User: How does a small protein grip a site where greasy helical side chains lie among charged residues and loops? The target is an mRNA interferase from Pseudomonadota, and the binder is a helical minibinder of 78 residues.

Target sequence: MTTTVDEPLLSSGDLVWVDLRPTKGHEQAGVRPAVVLTDSAFHQRNATAIICPITSYTRPWPTKVILPAGLPVAGAVLADQIRCVDRSSRGFRRVGAVPASVLAEIRLKVALLIGAVTDAEFSGSAP

Starting binder: SPDVEEKRRAFGPLLEAYYVASRKKTEFEEAYRRLRAAPPGDVEAQREYDRAQSEWRAAGRTNQRKKDRFFAVLRRLA

A model of the two together, with the target as the first chain:
């Protein structure tokens, strides 16, 4: 019986339930769904993961990525609310993964939001 | 809230301009490949290349304006 093959190795695009409650007890406790953005190579060397939380409020919004039907989690990924969380002190429960196209959309929106997309590719030369 | 609405209003156009510019880049690359494959002096292939290049540059300028507007909004709300 294999018990550990994929559990410690989260990958980018993974859908997880994660306990985001504050360590100091000032906030509401909450196990929330999220999409993992950092990949397994990062997690091998680092105790943290970068995630986007998922909301059940799917009202259209440019910074949201609506999850397709059929996934273990329903809702919208909040690309403007990325978080860095410590995996060693928090439980992560993997329940699936988003399709590659959804992960690409999340990554694009995050990149645009933080200004990480350069315009050199679009101008070739400044006018 | 008014701040959330303003931020949302500014991000949507940036996202749209990015997709337009990305599509125009692809179209330019296709026009370039067609020009390279065409006989020397092919007027139609040259016209398609020039049009695609002009459209790509225009879309890039629009993308830059939307990016500048979005980050100006963020700075105002900070």

Reply: It has to cover nonpolar surface while leaving polar groups either a partner or access to water. All structures and outcomes here are computed predictions, plausible but untested by experiment.

User: Binder A21, in helix 1, rests against target F122. How does A21N compare with the starting design?

Reply: It probably underperforms the start, and no reliable pose emerges. A larger, polar amide may fit poorly against the target's aromatic ring.

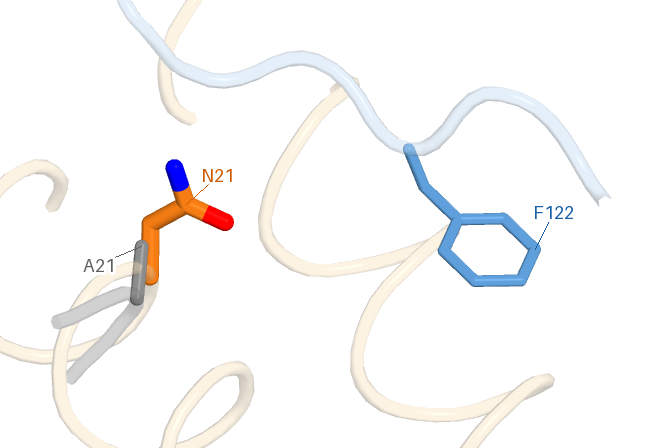
A21N beside target F122, with the old side chain gray, the new one orange and the target blue. Each close-up shows one of several predicted models, with close polar atoms joined by dashes; some don't hold up in repeat predictions, and the text doesn't count them.

User: Next door, binder S22 only grazes target F122. Does S22A disrupt association?

Reply: No, predicted association is about the same. Alanine grazes the ring too, so the hydroxyl seems to contribute little. The mutation is not kept.

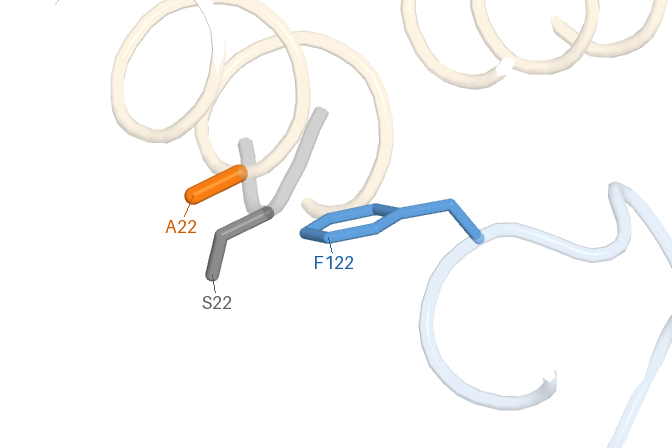
S22A beside target F122.

User: Binder F11, in helix 1, nestles among target P62, T63, K109, L112 and L113. Does F11V impair binding?

Reply: Yes, predicted binding is severely impaired, and the binder cannot be placed with confidence. Valine is probably too short to span the target's loop and helix as the ring does.

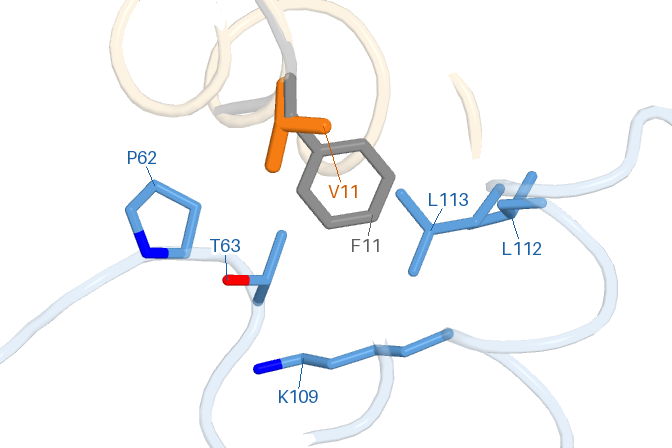
F11V, laid onto the earlier design's pose, with target P62, T63, K109, L112 and L113.

User: Binder R8 lies against target W61 and P62, near the like charge of R59, while binder Q64, in helix 2, skims target D119. Would R8K/Q64A be a step backward?

Reply: No, the prediction is more like standing still, so the start stays. Binder K8 keeps target W61, loses P62 and forms a salt bridge with D80, while binder A64 still skims target D119. The gains and losses may cancel.

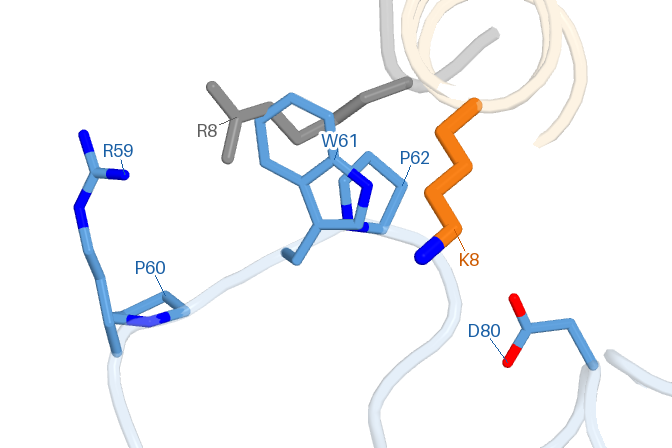
R8K with target R59, W61, P62 and D80.

User: In helix 1, binder L15 leans on target K109, and binder A21 on target F122. Is L15I/A21S likely to hurt the interaction?

Reply: Yes, it is predicted to hurt badly, leaving no dependable pose. Isoleucine branches near the backbone and serine adds polarity, so either could spoil close packing. This trial cannot separate them.

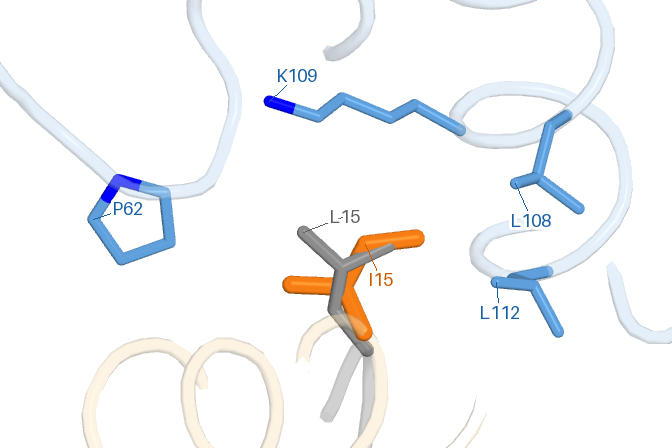
L15I with target P62, L108, K109 and L112.

User: Binder Y18, in helix 1, covers target L108, L112, V117 and F122, whereas binder Q64 hardly reaches target D119. How does Y18A/Q64N compare with the best design so far?

Reply: It probably falls far short, and its placement is uncertain. Stripping a large ring from that hydrophobic patch is the likelier cause, though Q64N may contribute.

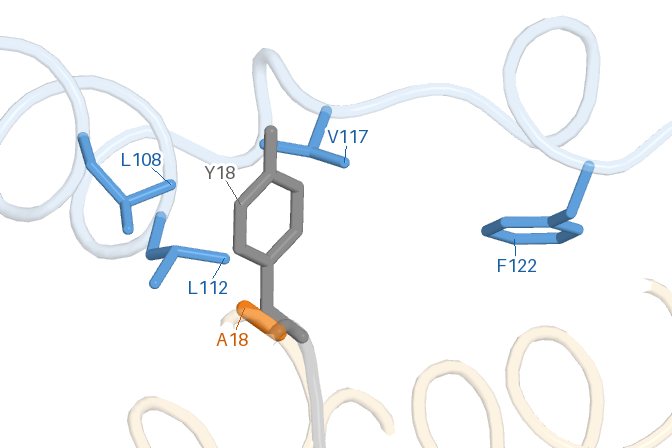
Y18A with target L108, L112, V117 and F122.

User: Binder V4, early in helix 1, touches target W61, and binder W56, in helix 2, meets target F122 and G124. Does V4E/W56L disrupt association?

Reply: No, predicted association is promoted, and this becomes the best design so far. Binder E4 has no stable contact, while L56 still meets target F122 and G124. Binder F28 now reaches target G124 and S125, and binder Y32 reaches target A126. The smaller leucine may let the target's tail settle closer, but neither mutation can be credited alone. Both carry forward.

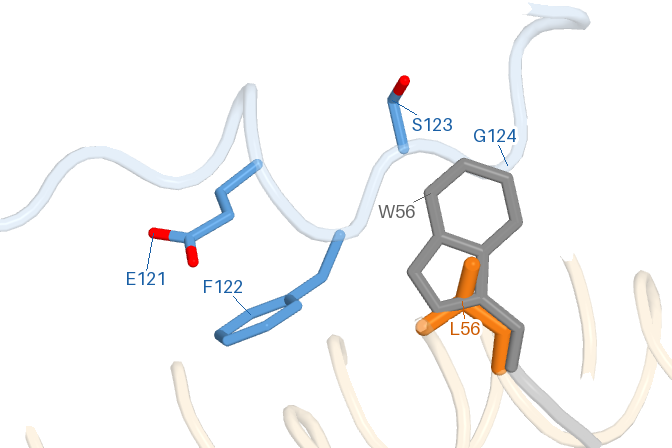
W56L with target E121, F122, S123 and G124.

User: Binder R57, in helix 2, hydrogen-bonds to the backbone of target S123. Would R57Y be a step backward?

Reply: Yes, modelled binding worsens. Tyrosine only brushes target F122 and S123, and the hydrogen bond disappears. Its rigid ring probably follows the tail less well than a long, flexible side chain.

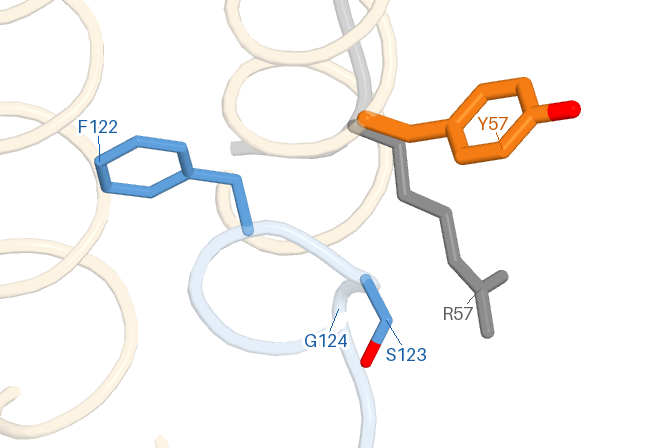
R57Y with target F122, S123 and G124.

User: Binder R57 and K67, both in helix 2, hydrogen-bond to the target backbone at S123 and V117, respectively. Is R57K/K67N likely to hurt?

Reply: No, the predicted interaction stays about the same, and the pair is not kept. Binder K57 rests on target S123, binder N67 has no lasting contact, and binder L14 gains packing with target L112. Neither hydrogen bond seems indispensable, perhaps because the packing compensates.

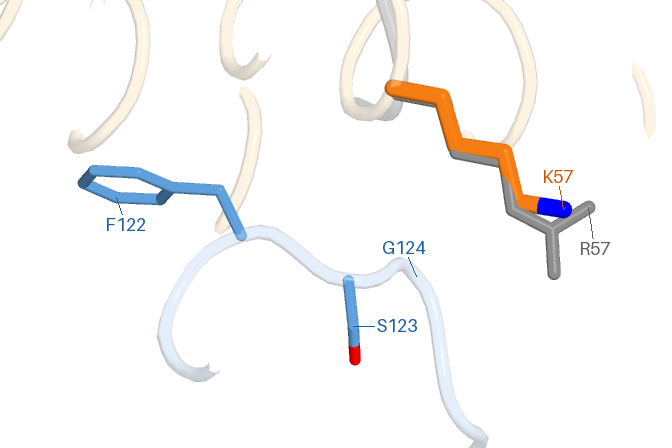
R57K with target F122, S123 and G124.

User: Binder E5 touches target W61. Binder Y18 covers target L108, L112, V117 and F122, and currently hydrogen-bonds to E121. How does E5A/Y18W compare with the best design so far?

Reply: It probably matches that design without replacing it. Binder A5 only grazes target W61. Binder W18 keeps target L108, L112 and F122 but loses V117 and the hydrogen bond, suggesting that aromatic coverage matters more than the hydroxyl.

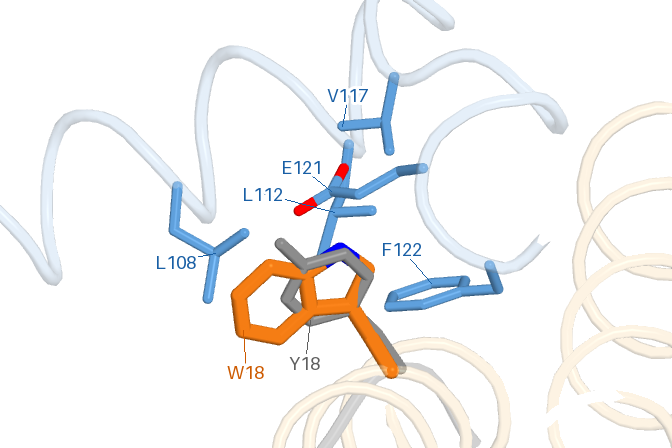
Y18W with target L108, L112, V117, E121 and F122.

User: Binder F70, late in helix 2, sits against target L113. Does F70I disrupt association?

Reply: Yes, association is predicted to weaken. Isoleucine makes no persistent contact with the target. It is hydrophobic too, but apparently lacks the ring's reach.

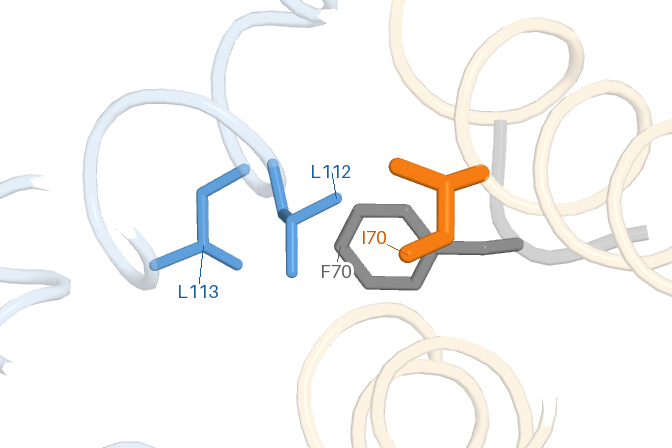
F70I with target L112 and L113.

User: Binder F11 sits among target P62, T63, K109, L112 and L113, and binder R57 bonds to the backbone of target S123. Does F11Q/R57S impair binding?

Reply: Yes, computed binding is greatly impaired, with no trustworthy pose. A polar amide probably suits that largely nonpolar hollow poorly, in line with the cost of losing the ring in F11V. Shortening binder R57 may add to the damage.

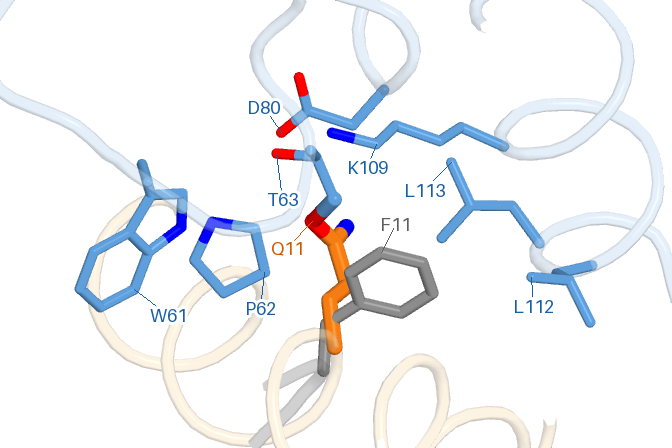
F11Q with target P62, T63, K109, L112 and L113.

User: Binder L14, in helix 1, lightly touches target L112, and binder K67 bonds to the backbone of target V117. Would L14W/K67M be a step backward?

Reply: Yes, predicted binding worsens. Binder W14 does press on target L112, but binder M67 only skims target V117, and binder F71 loses target I114. Since R57K/K67N tolerates losing the same hydrogen bond, the bulky tryptophan may be disturbing nearby packing, though its effect is not isolated.

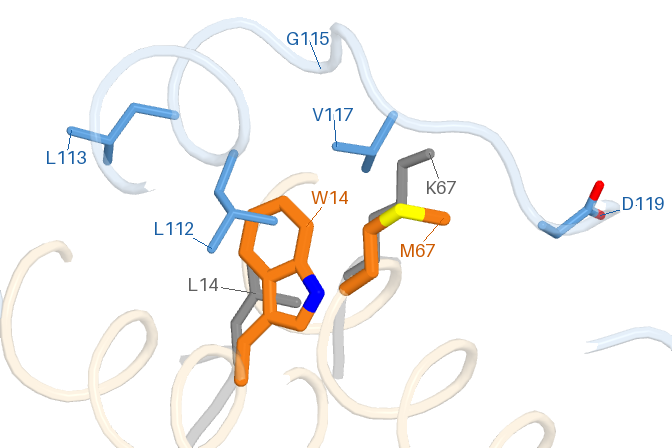
L14W/K67M with target L112, L113, G115, V117 and D119.

User: Binder L56 meets target F122 and G124, and binder R57 holds the backbone of target S123. Is L56S/R57E likely to hurt the interaction?

Reply: Yes, it is expected to hurt. Binder S56 makes no stable contact, and E57 scarcely reaches target G124. Binder F28 trades target G124 for A126, and binder E29 meets target P127. These contacts apparently cannot replace the leucine's packing and the arginine's hydrogen bond.

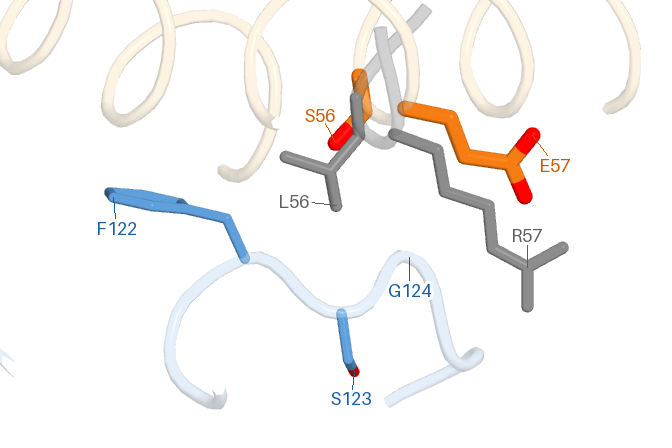
L56S/R57E with target F122, S123 and G124.

User: Binder N63, in helix 2, lies against target F122. Does N63F impair binding?

Reply: No, it greatly improves predicted binding and joins V4E/W56L in the best design so far. The ring contacts target L112, V117, D119 and F122, although binder Y18 loses its hydrogen bond to target E121. Phenylalanine probably buries nonpolar surface that the small amide leaves uncovered.

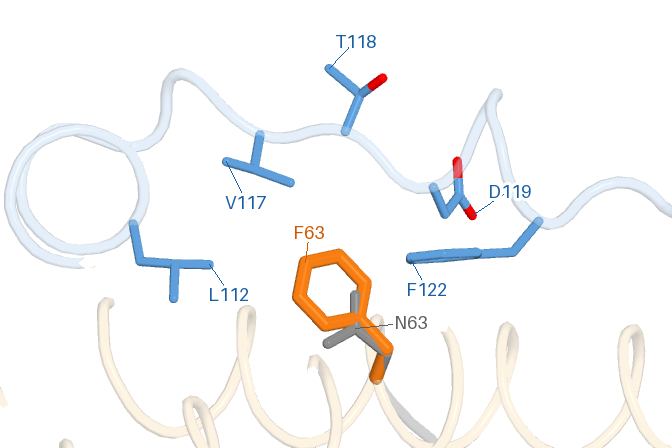
N63F with target L112, V117, T118, D119 and F122.

User: With binder F63 touching target L112, V117, D119 and F122, how does F63L compare?

Reply: It probably underperforms the best design so far. Leucine retains only target F122. Being hydrophobic seems insufficient here without the length to cross the patch.

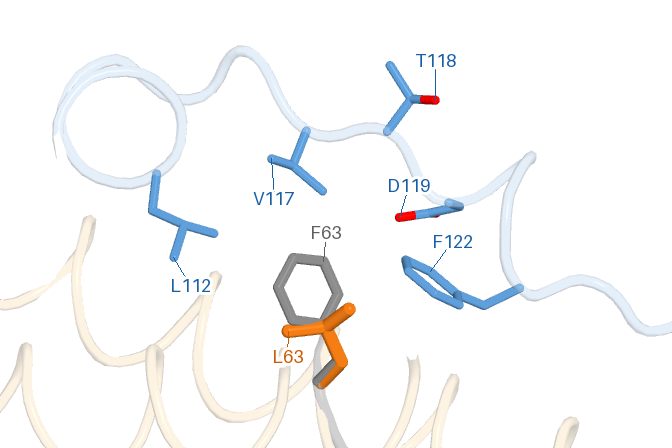
F63L with target L112, V117, T118, D119 and F122.

User: Binder F11 contacts target P62, T63, K109, L112 and L113, and binder F63 contacts target L112, V117, D119 and F122. Does F11D/F63Y disrupt association?

Reply: Yes, modelled association is severely disrupted, and the pose shifts. Binder D11 has no settled contact, and Y63 keeps only target F122. Binder R8 loses target W61, and binder Y18 loses target L112. Binder L15 slides from target K109 to A104 and E105, while binder L14 picks up target L108. The cost of burying aspartate's charge is a plausible cause, so tyrosine cannot be judged separately.

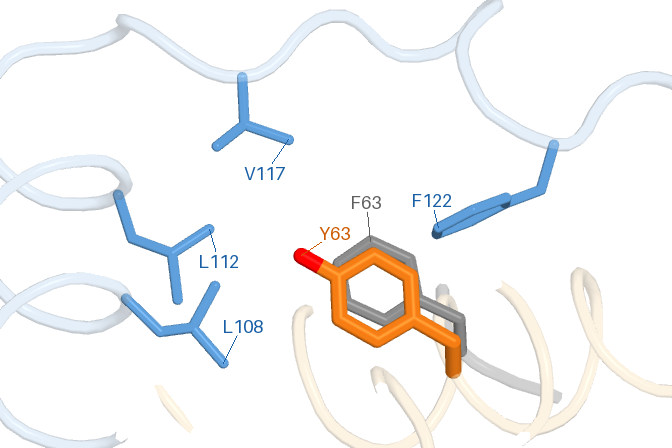
F63Y, with the old binder laid onto the new pose, beside target L108, L112, V117 and F122.

User: Binder Q64 just brushes target D119. Would Q64R be a step backward?

Reply: No, predicted binding more or less stands still, and glutamine stays. Arginine packs against target D119 and forms a salt bridge with it. The attraction may only repay the cost of shedding water and ordering a flexible side chain.

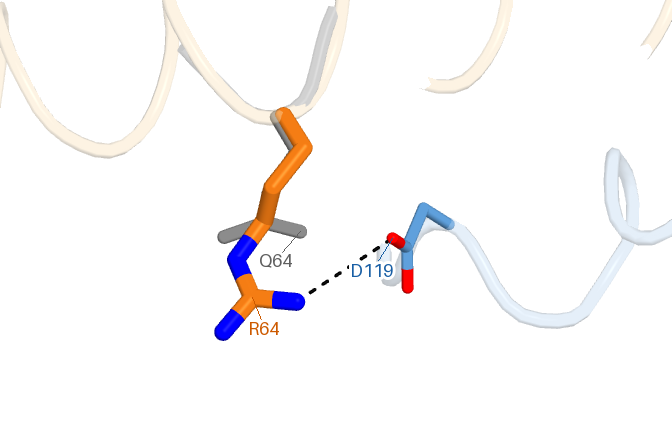
Q64R beside target D119.

User: Binder R8 currently rests on target W61, and binder F63 on target L112, V117, D119 and F122. Is R8N/F63M likely to hurt the interaction?

Reply: No, it is predicted to help, and both mutations are kept. Binder N8 fits against target W61, P62 and T63, hydrogen-bonding to that threonine's backbone and side chain, and binder K7 gains a salt bridge with target D80. Binder M63 gives up target L112 but touches V117, T118, D119 and F122. The short amide may match the loop while unbranched methionine supplies the reach leucine lacks, though their shares of the gain are unknown.

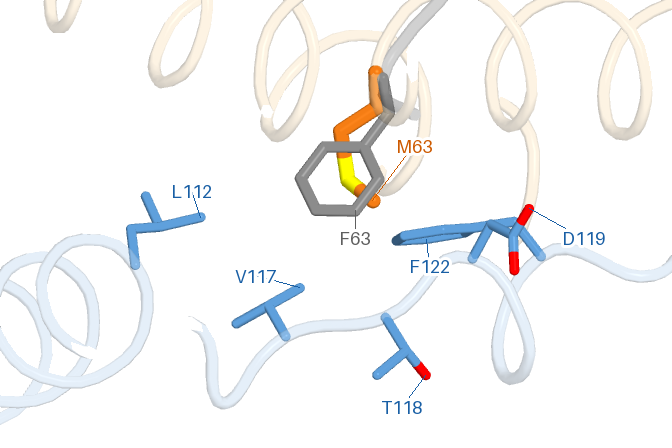
F63M with target L112, V117, T118, D119 and F122.

User: Which design is best overall, and what does this target want from a binder?

Reply: The best carries V4E/R8N/W56L/N63M. It is predicted to bind far better than the start, with a confidently modelled interface.

Final binder: SPDEEEKNRAFGPLLEAYYVASRKKTEFEEAYRRLRAAPPGDVEAQREYDRAQSELRAAGRTMQRKKDRFFAVLRRLA

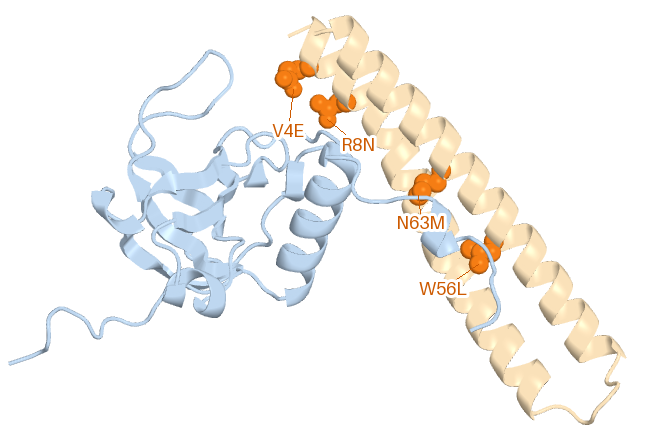
The final complex, with the target pale blue, the binder pale orange and side chains that differ from the start as orange spheres.

The predictions favor broad hydrophobic coverage of target L108, L112, L113, V117 and F122. On binder helix 1, that means phenylalanine at 11 and a large aromatic at 18, with leucine at 15 and alanine at 21 best left in place. On helix 2, they favor nonpolar side chains with reach: phenylalanine at 70, and at 63 either phenylalanine or, alongside N8, methionine.

Around that core, they favor binder N8 hydrogen-bonding to the target's loop, and leucine at 56 with arginine or lysine at 57 along the target's tail, although much of this evidence comes from paired mutations. New salt bridges from binder positions 8 and 64 bring no clear predicted gain. The changes to avoid are small or polar replacements for the binder's core rings, shorter branched side chains at 63 and 70, and added polar bulk at 21.